# Designing a nanobody for the helix-and-strand face of a DUF3786 domain

The surface covered here is a patchwork. A helix offers arginines, tyrosines and a glutamate. Beside it, strands present a greasy stretch with a tryptophan, and a neighbouring loop adds an exposed phenylalanine flanked by acidic residues. A binder has to satisfy charge at one end and bury oily side chains at the other.

The target is a DUF3786 domain-containing protein from Blautia, a member of a family whose function is unknown. The binder is a nanobody, a single antibody domain that usually grips its target through three loops, CDR1, CDR2 and CDR3. Nothing below was measured: the structures are models, and each effect on binding was predicted by scoring the modelled interfaces.

Both chains are numbered sequentially from their first residue, not by an antibody scheme.

Target sequence: MQNTYTISYPEFEIHCIDKSDKDAILCNDIHAKILMLRYFSEGDYMKATGSFLSYRDLPWGEVYYRQFYGRCIMRLAKTYGNRQDVFKRLIEKLAGIRQKYGEVSYEFEVFRELKLCFILWSGDEEFPPSAQILFSDNFPMAFAAEDVAYLGDVILDYMKQEEFDI

Starting nanobody: EVQLVESGGGLVQTGDSLRLSCAASGSLTRDDVVAWFRQAPGKQRELVARVDVLDDTDYADFAKVRFTISRDTAKQTVYLQMSSLRPEDTAVYYCAVISLGRVYWGQGTQVTVSS

Predicted structure:
């Protein structure tokens, strides 16, 4: 049995919608709910310095990188690397702020003080499209590397679902 | 920014071995893709070998048995070990690095295989 609940904060709103509404994938994933509740209940630390980390910079990131690369980086690149106008519209729904990296990049806040940066490059005749995902430097204090890969899945699933609405 | 300098090319005889090196300018990481390409006169540049970000290698059919790509990020160097060289391997060999979606090329090193 899944529980449905709502979490609201000034910096972002998390709304758990019942099973018939797929717009709230984050609210329907029990592991994402647990991560969110743990993060918010522990409070007031974890300020980023403005620096960003790669997945391999996370504790145990090297061990899990093959999975993260396939599940998240490659998925981001293959889905949006040559559809950057679609990507831009979707990430702006996450209140993304355009950055200067790559051909297109956006920074967005997932939880209070926790930010991601998605970076894309289109492909050409010799090389496929590529992507990068960066994490604010407070991520290691909030999540293990495996949890970060799962968070990437949840965000990309949300973006895929939102494509129907644009 | 990545700057690449190839070395190790030259004139060799059929059946010889040759090791190409590509020195990077100190920005090569494990998050980069590294590759060797070659271009014979009048032909399009073609992939020889590639190492992706997972350290998986990919070889052209002509290279699968005879050539080995490797990299050493501590030494900032990419290698191509070539063995059993044939006249059809004569080409300019180029090192390439793909870093954060950008492709960087070296100037190339000539390999000439005589009979």
């Amino acid at each position: 049995m899944q529980n449905t609940y709502t979490i609201s904060y000034p910096e972002f709103e998390i709304h758990c919608i019942d099973k018939s509404d797929k717009d709230a994938i984050l609210c329907n994933d029990i592991h994402a709910k647990i991560l969110m509740l743990r993060y918010f209940s522990e409070g007031d630390y974890m300020k980023a310095t403005g620096s960003f980390l790669s997945y391999r910079d996370l504790p145990w990131g090297e061990v899990y990188y093959r999975q993260f690369y396939g599940r998240c980086i490659m998925r981001l690149a293959k889905t949006y690397g040559n559809r950057q106008d679609v990507f831009k519209r979707l990430i702006e729904k996450l209140a993304g702020i355009r950055q200067k990296y790559g051909e297109v990049s956006y920074e967005f806040e997932v939880f209070r003080e926790l930010k991601l940066c998605f970076i894309l490059w289109s492909g050409d005749e010799e090389f496929p499209p590529s992507a990068q995902i960066l994490f604010s430097d407070n991520f290691p204090m909030a999540f293990a590397a495996e949890d970060v890969a799962y968070l990437g899945d949840v965000i990309l699933d949300y973006m895929k679902q939102e494509e129907f609405d644009i | 920014e990545v700057q690449l300098v190839e070395s190790g090319g030259g004139l060799v005889q059929t059946g010889d071995s040759l090791r190409l090196s590509c020195a990077a300018s100190g920005s090569l990481t494990r998050d980069d893709v590294v590759a060797w390409f070659r271009q014979a006169p009048g032909k399009q540049r073609e992939l020889v070998a590639r190492v992706d970000v997972l350290d998986d290698t990919d070889y052209a059919d002509f290279a699968k048995v005879r050539f080995t790509i490797s990299r050493d990020t501590a030494k900032q160097t990419v290698y191509l070990q070539m063995s059993s060289l044939r006249p059809e391997d004569t080409a300019v060999y180029y090192c390439a690095v793909i870093s954060l979606g950008r492709v960087y090329w070296g100037q190339g090193t000539q390999v000439t295989v005589s009979s």

Each step tried one or two mutations on the best design so far, called the reference. At the outset, the reference was the starting nanobody.

## G101A

Should the binder carry G101A, the prediction was that its affinity for the target would fall. The starting nanobody stayed the reference. Position 101 is in CDR3, and the mutation adds a single methyl group to a glycine. The model could not place either version dependably against the target, so there were no trustworthy contacts to explain the drop.

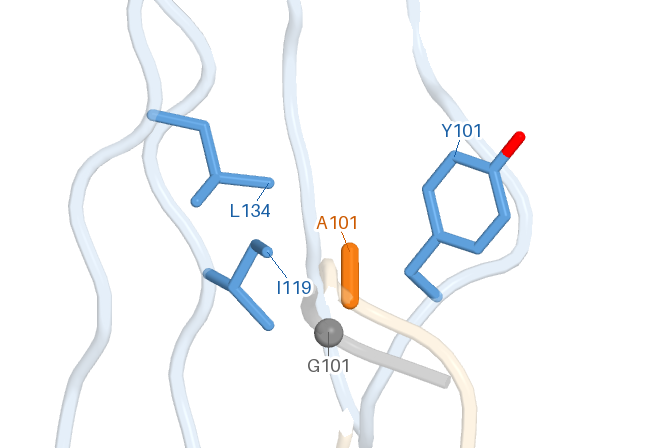
G101A in close-up, with the old side chain gray, the new one orange and target residues Y101, I119 and L134 blue; the old binder is laid onto the new pose. Each close-up shows one of several predicted models, with close polar atoms joined by dashes; only those that persist from model to model count as bonds in the text.

## D56Y

D56Y rendered the binder less potent at binding the target, according to the prediction, and the reference did not change. This CDR2 mutation swaps a small, negatively charged side chain for a large aromatic one. Again neither version had a reliable placement. A tentative inference is that losing a negative charge hurts beside a helix carrying arginines.

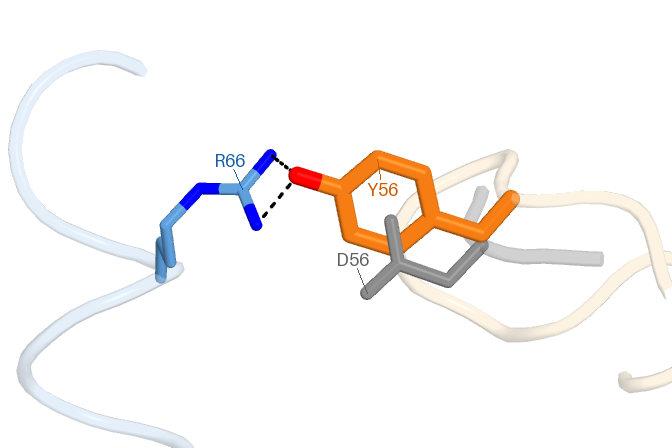
D56Y in close-up, with target residue R66.

## I98V

In the event of I98V, predicted affinity for the target would probably increase, and the mutation was carried forward into a new reference. Valine is one carbon smaller than isoleucine and just as oily. In CDR3, the new V98 rested against target F127, a contact between two hydrophobic side chains. The slightly smaller residue may simply fit better there, though the old pose was too uncertain for a fair comparison.

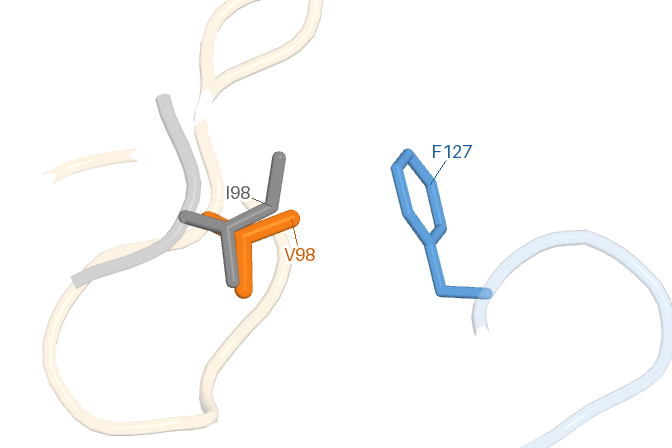
I98V in close-up, with target residue F127.

## V53W and G101W

V53W and G101W together appeared to impair predicted binding to the target severely, so the reference kept V53 and G101. In CDR2, the backbone of V53 had hydrogen-bonded to target R56 while its side chain lay against target Y69. In CDR3, G101 had only grazed target W121 and S130. With both tryptophans in place, no dependable pose remained. Two such bulky side chains may have been too much for the space available, but the pair does not show which did the harm.

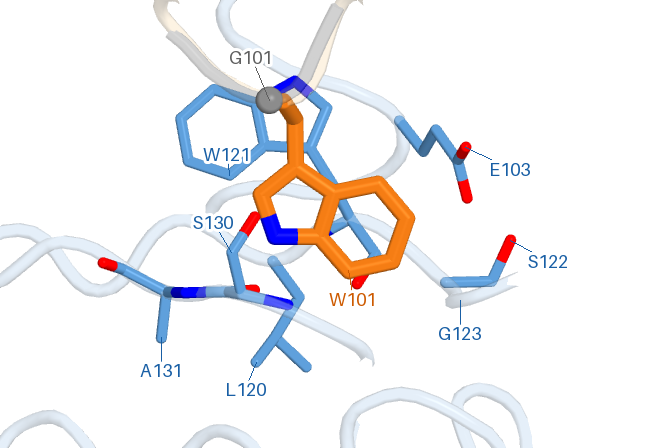
G101W in close-up, laid onto the earlier design's pose, with target residues including E103, L120, W121, S130 and A131.

## D56Y and L100F

Should the binder carry D56Y and L100F, its affinity for the target was predicted to fall, and neither was kept. In the reference, D56 formed a salt bridge with target R66, and the backbone of L100 in CDR3 hydrogen-bonded to target W121. Neither contact could be confirmed in the variant. Tyrosine has no negative charge with which to pair with R66, which fits the earlier loss with D56Y alone. The contribution of L100F remains unknown.

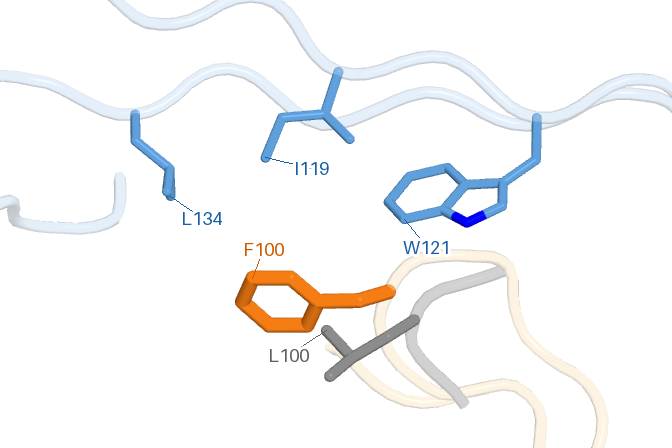
L100F in close-up, with target residues I119, W121 and L134.

## V53P and D58E

V53P and D58E rendered the binder more potent at binding the target, by prediction, and both were carried forward. P53 kept what V53 had: the backbone hydrogen bond to target R56 and the contact with target Y69. Residue 58, also in CDR2, had no steady contact with the target before or after. Elsewhere, A35 in CDR1 now settled against target F127. Proline's stiffness may have helped hold the loop in shape, but the contacts do not settle that, nor do they divide the credit between the two mutations.

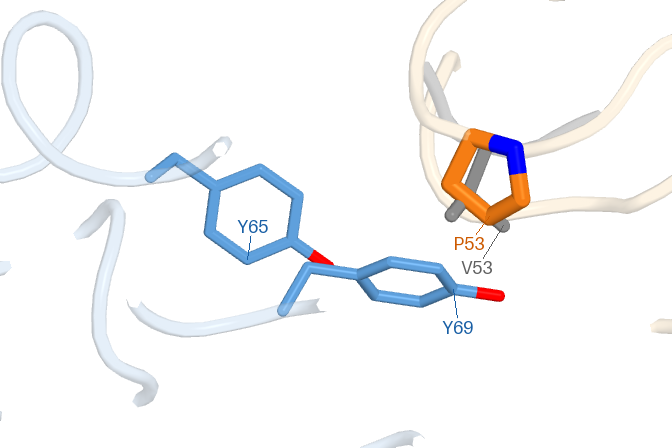
V53P in close-up, with target residues Y65 and Y69.

## R30K and P53W

In the event of R30K and P53W, predicted affinity for the target would probably decrease, and by a wide margin. The reference stood. R30 in CDR1 had formed a salt bridge with target E62 while sitting near the like-charged target R56, and P53 had held R56 and Y69 as before. The variant had no trustworthy pose. Lysine keeps the positive charge, so the much larger tryptophan is the likelier culprit, although the pair cannot prove it.

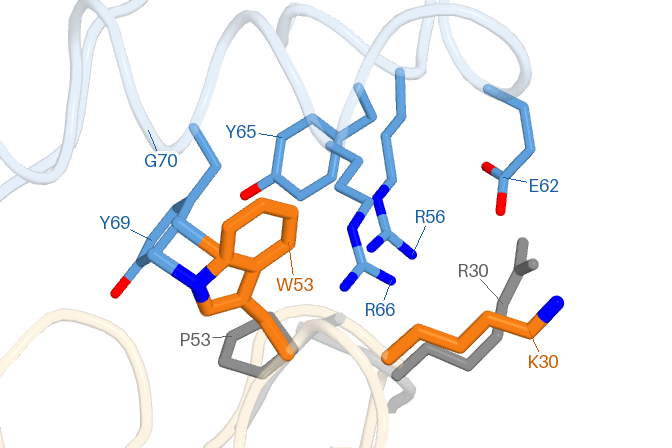
R30K and P53W in close-up, with target residues including R56, E62, Y65, R66 and Y69.

## D31Q and P53Y

D31Q and P53Y appeared to impair binding to the target, with a large predicted loss, and the reference was unchanged. D31 in CDR1 had made a salt bridge with target R56, right beside the spot where P53 lay against Y69. Glutamine is uncharged and cannot replace that salt bridge, which offers one plausible reason. The tyrosine at 53 may have contributed too, and with no reliable pose the two effects cannot be separated.

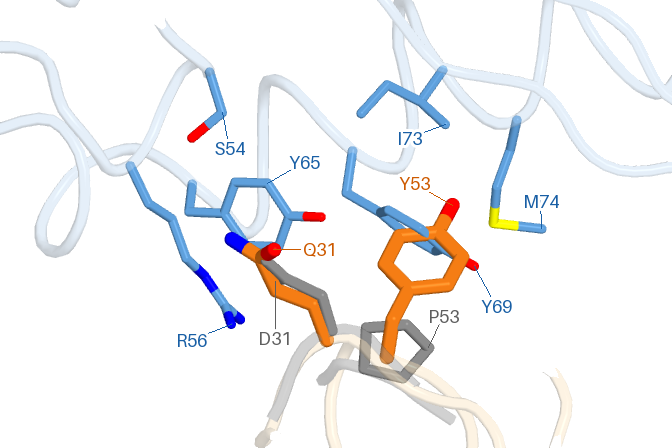
D31Q and P53Y in close-up, laid onto the earlier design's pose, with target residues including S54, R56, Y65 and Y69.

## G101Y and V103Y

Should the binder carry G101Y and V103Y, its affinity for the target was predicted to fall steeply, so CDR3 stayed as it was. G101 still did little more than brush target W121 and S130, while V103 rested against target F127. The model lost its confident pose once both became tyrosine. Crowding from two large rings is a reasonable suspicion, but not one that can be pinned on either position.

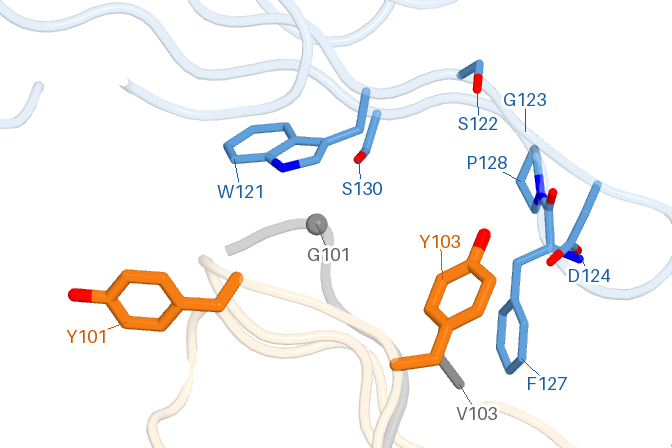
G101Y and V103Y in close-up, laid onto the earlier design's pose, with target residues including W121, D124, F127 and S130.

## G101A on the updated reference

G101A, now tried alongside V98, P53 and E58, rendered the binder far more potent at binding the target, by prediction, and became part of the reference. Where G101 had barely met the target, A101 nestled among I119, L120, W121 and A131. Other contacts appeared as well: R30 lay against target R56, D31 hydrogen-bonded to S54, and P53 reached Y65. The backbone hydrogen bond from L100 to W121 was lost. A small methyl group probably suits this oily strand surface. Why the same mutation did poorly on the starting nanobody is unclear, since that pose was never dependable.

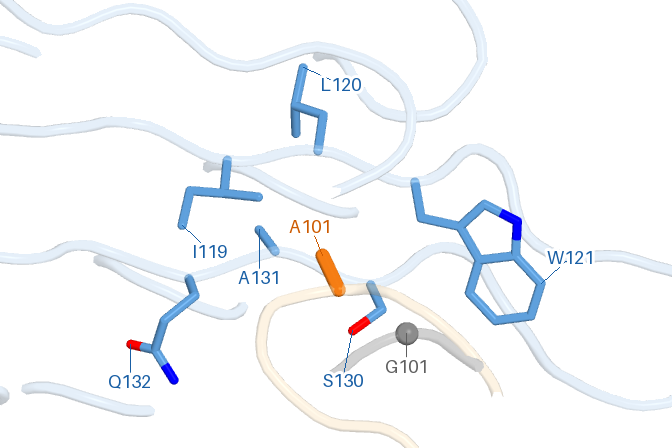
G101A in close-up, with target residues I119, L120, W121, S130, A131 and Q132.

## D52V

In the event of D52V, predicted affinity for the target would probably decrease sharply, and D52 was retained. That is a large effect for a CDR2 residue that only skimmed target Y69. Valine removes a negative charge, yet D52 had no charged partner on the target, so the contacts do not explain the result.

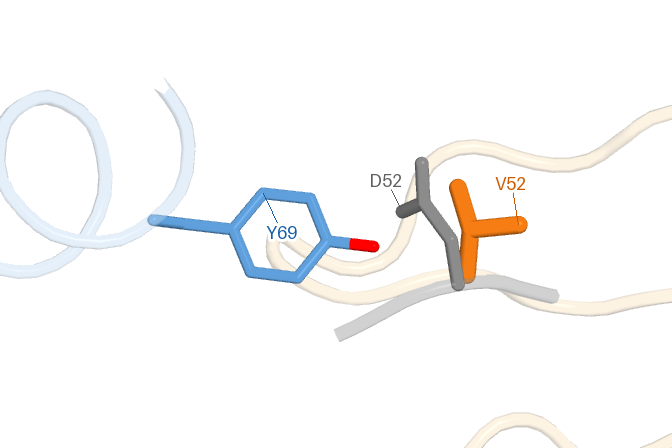
D52V in close-up, laid onto the earlier design's pose, with target residue Y69.

## A101I

A101I appeared to impair binding to the target badly in the prediction, and the reference kept its alanine. Isoleucine is just as oily, but larger and branched. Instead of nestling against the strands, I101 merely touched target G102 and W121. Nearby, V98 lost its contact with W121, and L100 its contact with L134. The likely reading is that the pocket for residue 101 is shallow, so extra bulk pushed CDR3 away.

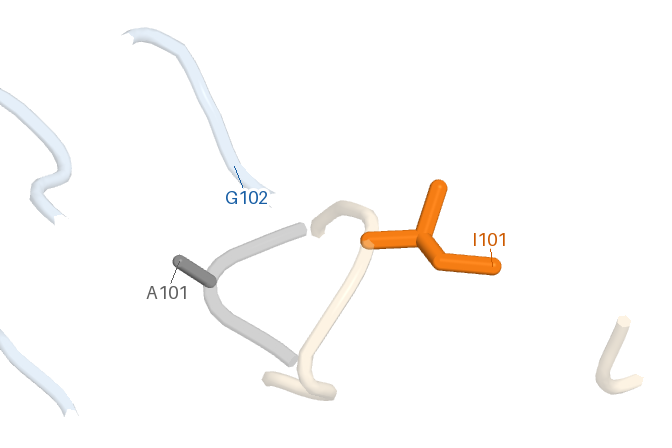
A101I in close-up, with the old binder laid onto the new pose and target residue G102.

## A35V and L54Q

Should the binder carry A35V and L54Q, its affinity for the target was predicted to fall by a large margin, and both were dropped. A35 had lain against target F127, and L54 in CDR2 had covered target Y65, R66 and Y69. No dependable pose survived. Glutamine is polar and would be expected to cover the tyrosines less well than leucine, but A35V could also have done damage.

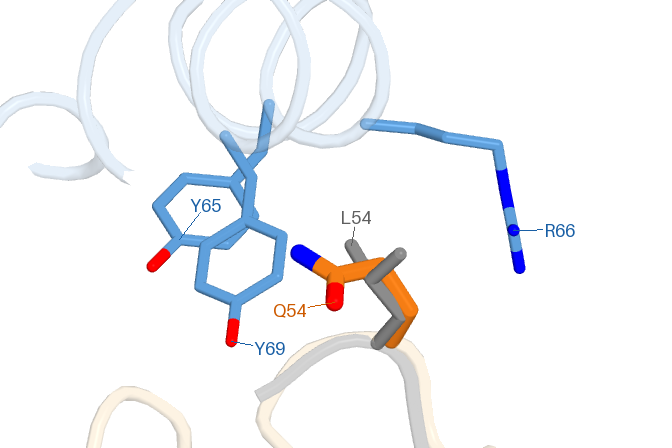
L54Q in close-up, laid onto the earlier design's pose, with target residues Y65, R66 and Y69.

## A101E and V103K

A101E and V103K rendered the binder far less potent at binding the target, by prediction, leaving the reference in place. K103 did gain a salt bridge with target D124 and kept its contact with F127, though it gave up W121. E101, however, was left with only a glancing touch on G102 and W121, and V98 also lost W121. L100 picked up Q132. The new salt bridge evidently did not make up for the lost hydrophobic contact in the model.

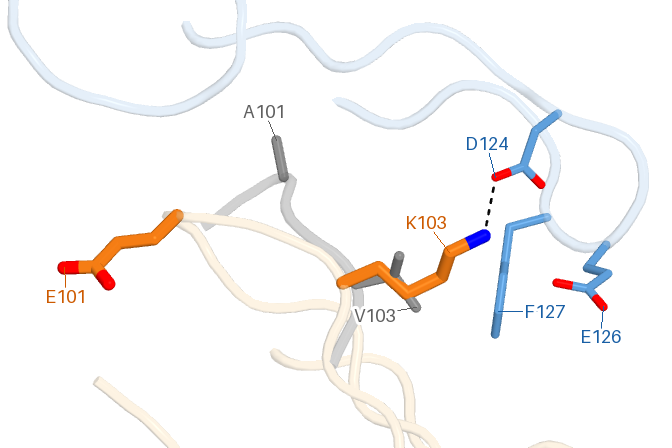
A101E and V103K in close-up, with the old binder laid onto the new pose and target residues D124, E126 and F127.

## D31E

In the event of D31E, predicted affinity for the target would probably decrease greatly, so D31 remained. Glutamate has the same charge but is one carbon longer. It lay against target S54, R56 and Y65 and hydrogen-bonded to Q132, but the salt bridge with R56 and the hydrogen bond to S54 were gone. L100 also lost L134. Side-chain length, not just charge, seems to matter here.

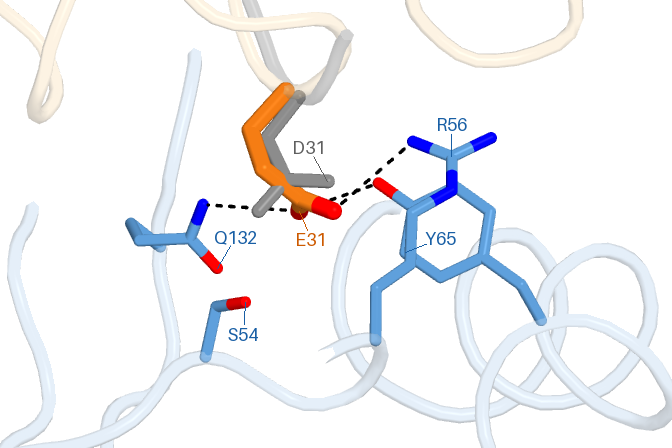
D31E in close-up, with target residues S54, R56, Y65 and Q132.

## R30Y

R30Y appeared to impair binding to the target, again with a large predicted loss, and R30 was kept. The arginine had paired with target E62, while its backbone hydrogen-bonded to R56 and its side chain rested there despite the like charge. Tyrosine removes that repulsion but cannot form the salt bridge with E62, and losing that bond is the likelier cause.

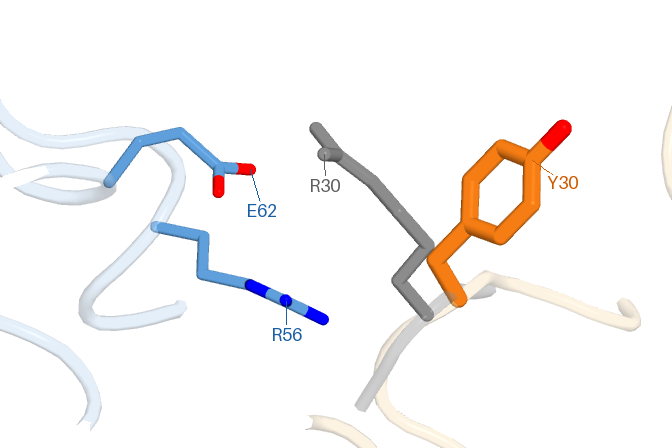
R30Y in close-up, with target residues R56 and E62.

## V33K and V103M

Should the binder carry V33K and V103M, its affinity for the target was predicted to fall far, and the reference held. V33 in CDR1 had only just touched target F127, while V103 lay against both W121 and F127. Neither replacement had a reliable placement. A charged lysine is a poor match for an oily phenylalanine, but the longer methionine may share the blame.

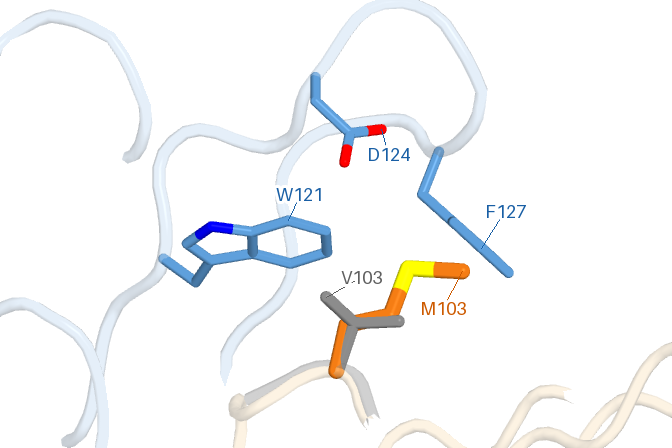
V103M in close-up, laid onto the earlier design's pose, with target residues W121, D124 and F127.

## A101E

A101E on its own rendered the binder far less potent at binding the target, by prediction, and A101 stayed. The earlier pairing with V103K had left open whether E101 was harmful by itself; here it was enough. A longer, charged side chain is a poor substitute for a methyl group against I119, L120, W121 and A131.

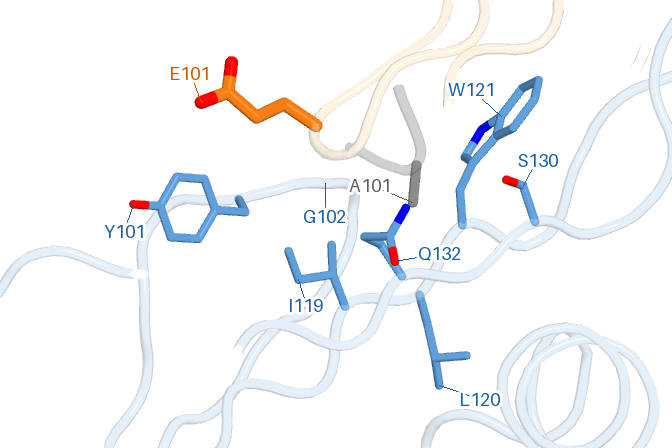
A101E in close-up, laid onto the earlier design's pose, with target residues including I119, L120, W121, S130 and Q132.

## The best design

The overall best was the reference carrying I98V, V53P, D58E and G101A. It was predicted to bind far better than the starting nanobody, through an interface the model placed with confidence.

Best nanobody: EVQLVESGGGLVQTGDSLRLSCAASGSLTRDDVVAWFRQAPGKQRELVARVDPLDDTEYADFAKVRFTISRDTAKQTVYLQMSSLRPEDTAVYYCAVVSLARVYWGQGTQVTVSS

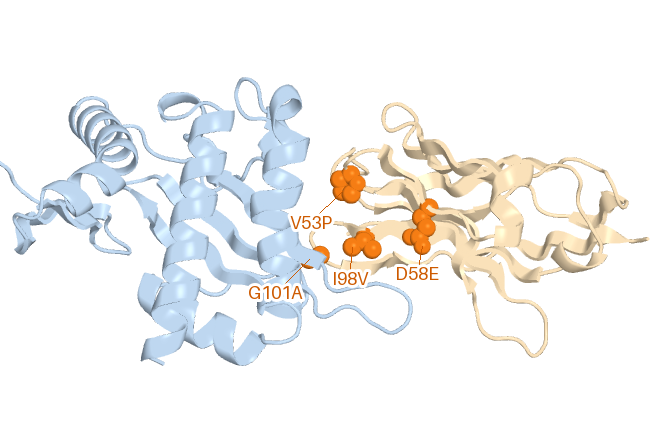
The whole complex, with the target pale blue, the binder pale orange and the side chains that differ from the start shown as orange spheres.

## What this target wants from a binder

At the helix, the predictions favor well-matched charge. R30 pairs with target E62, D31 with R56 and D56 with R66. Tyrosine failed at 30 and at 56, and even glutamate failed at 31, so both charge and length deserve respect. D52 is also best left alone, for reasons the contacts do not reveal.

Between those charges, the predictions favor a compact, oily CDR2. P53 and L54 cover target Y65 and Y69. Tryptophan and tyrosine at 53, and glutamine at 54, appeared only in losing pairs, so the case against each is suggestive.

At the strands, the predictions favor small hydrophobic residues in CDR3. Alanine at 101 is the clearest lesson: on the later references, glycine filled too little, while isoleucine and glutamate each failed alone. V98 and V103 suit target W121 and F127; larger replacements at 103 all lost, but always alongside another mutation. L100 adds contact with Y101, I119 and L134.

Around target F127, A35, A96 and the framework residues F37 and W105 complete the oily contact, while R45 pairs with E126. Most of these were never varied, so their value is inferred from the modelled pose alone. The broad advice is to keep the charges paired at the helix, keep side chains small at the strands, and avoid bulk or charge at position 101.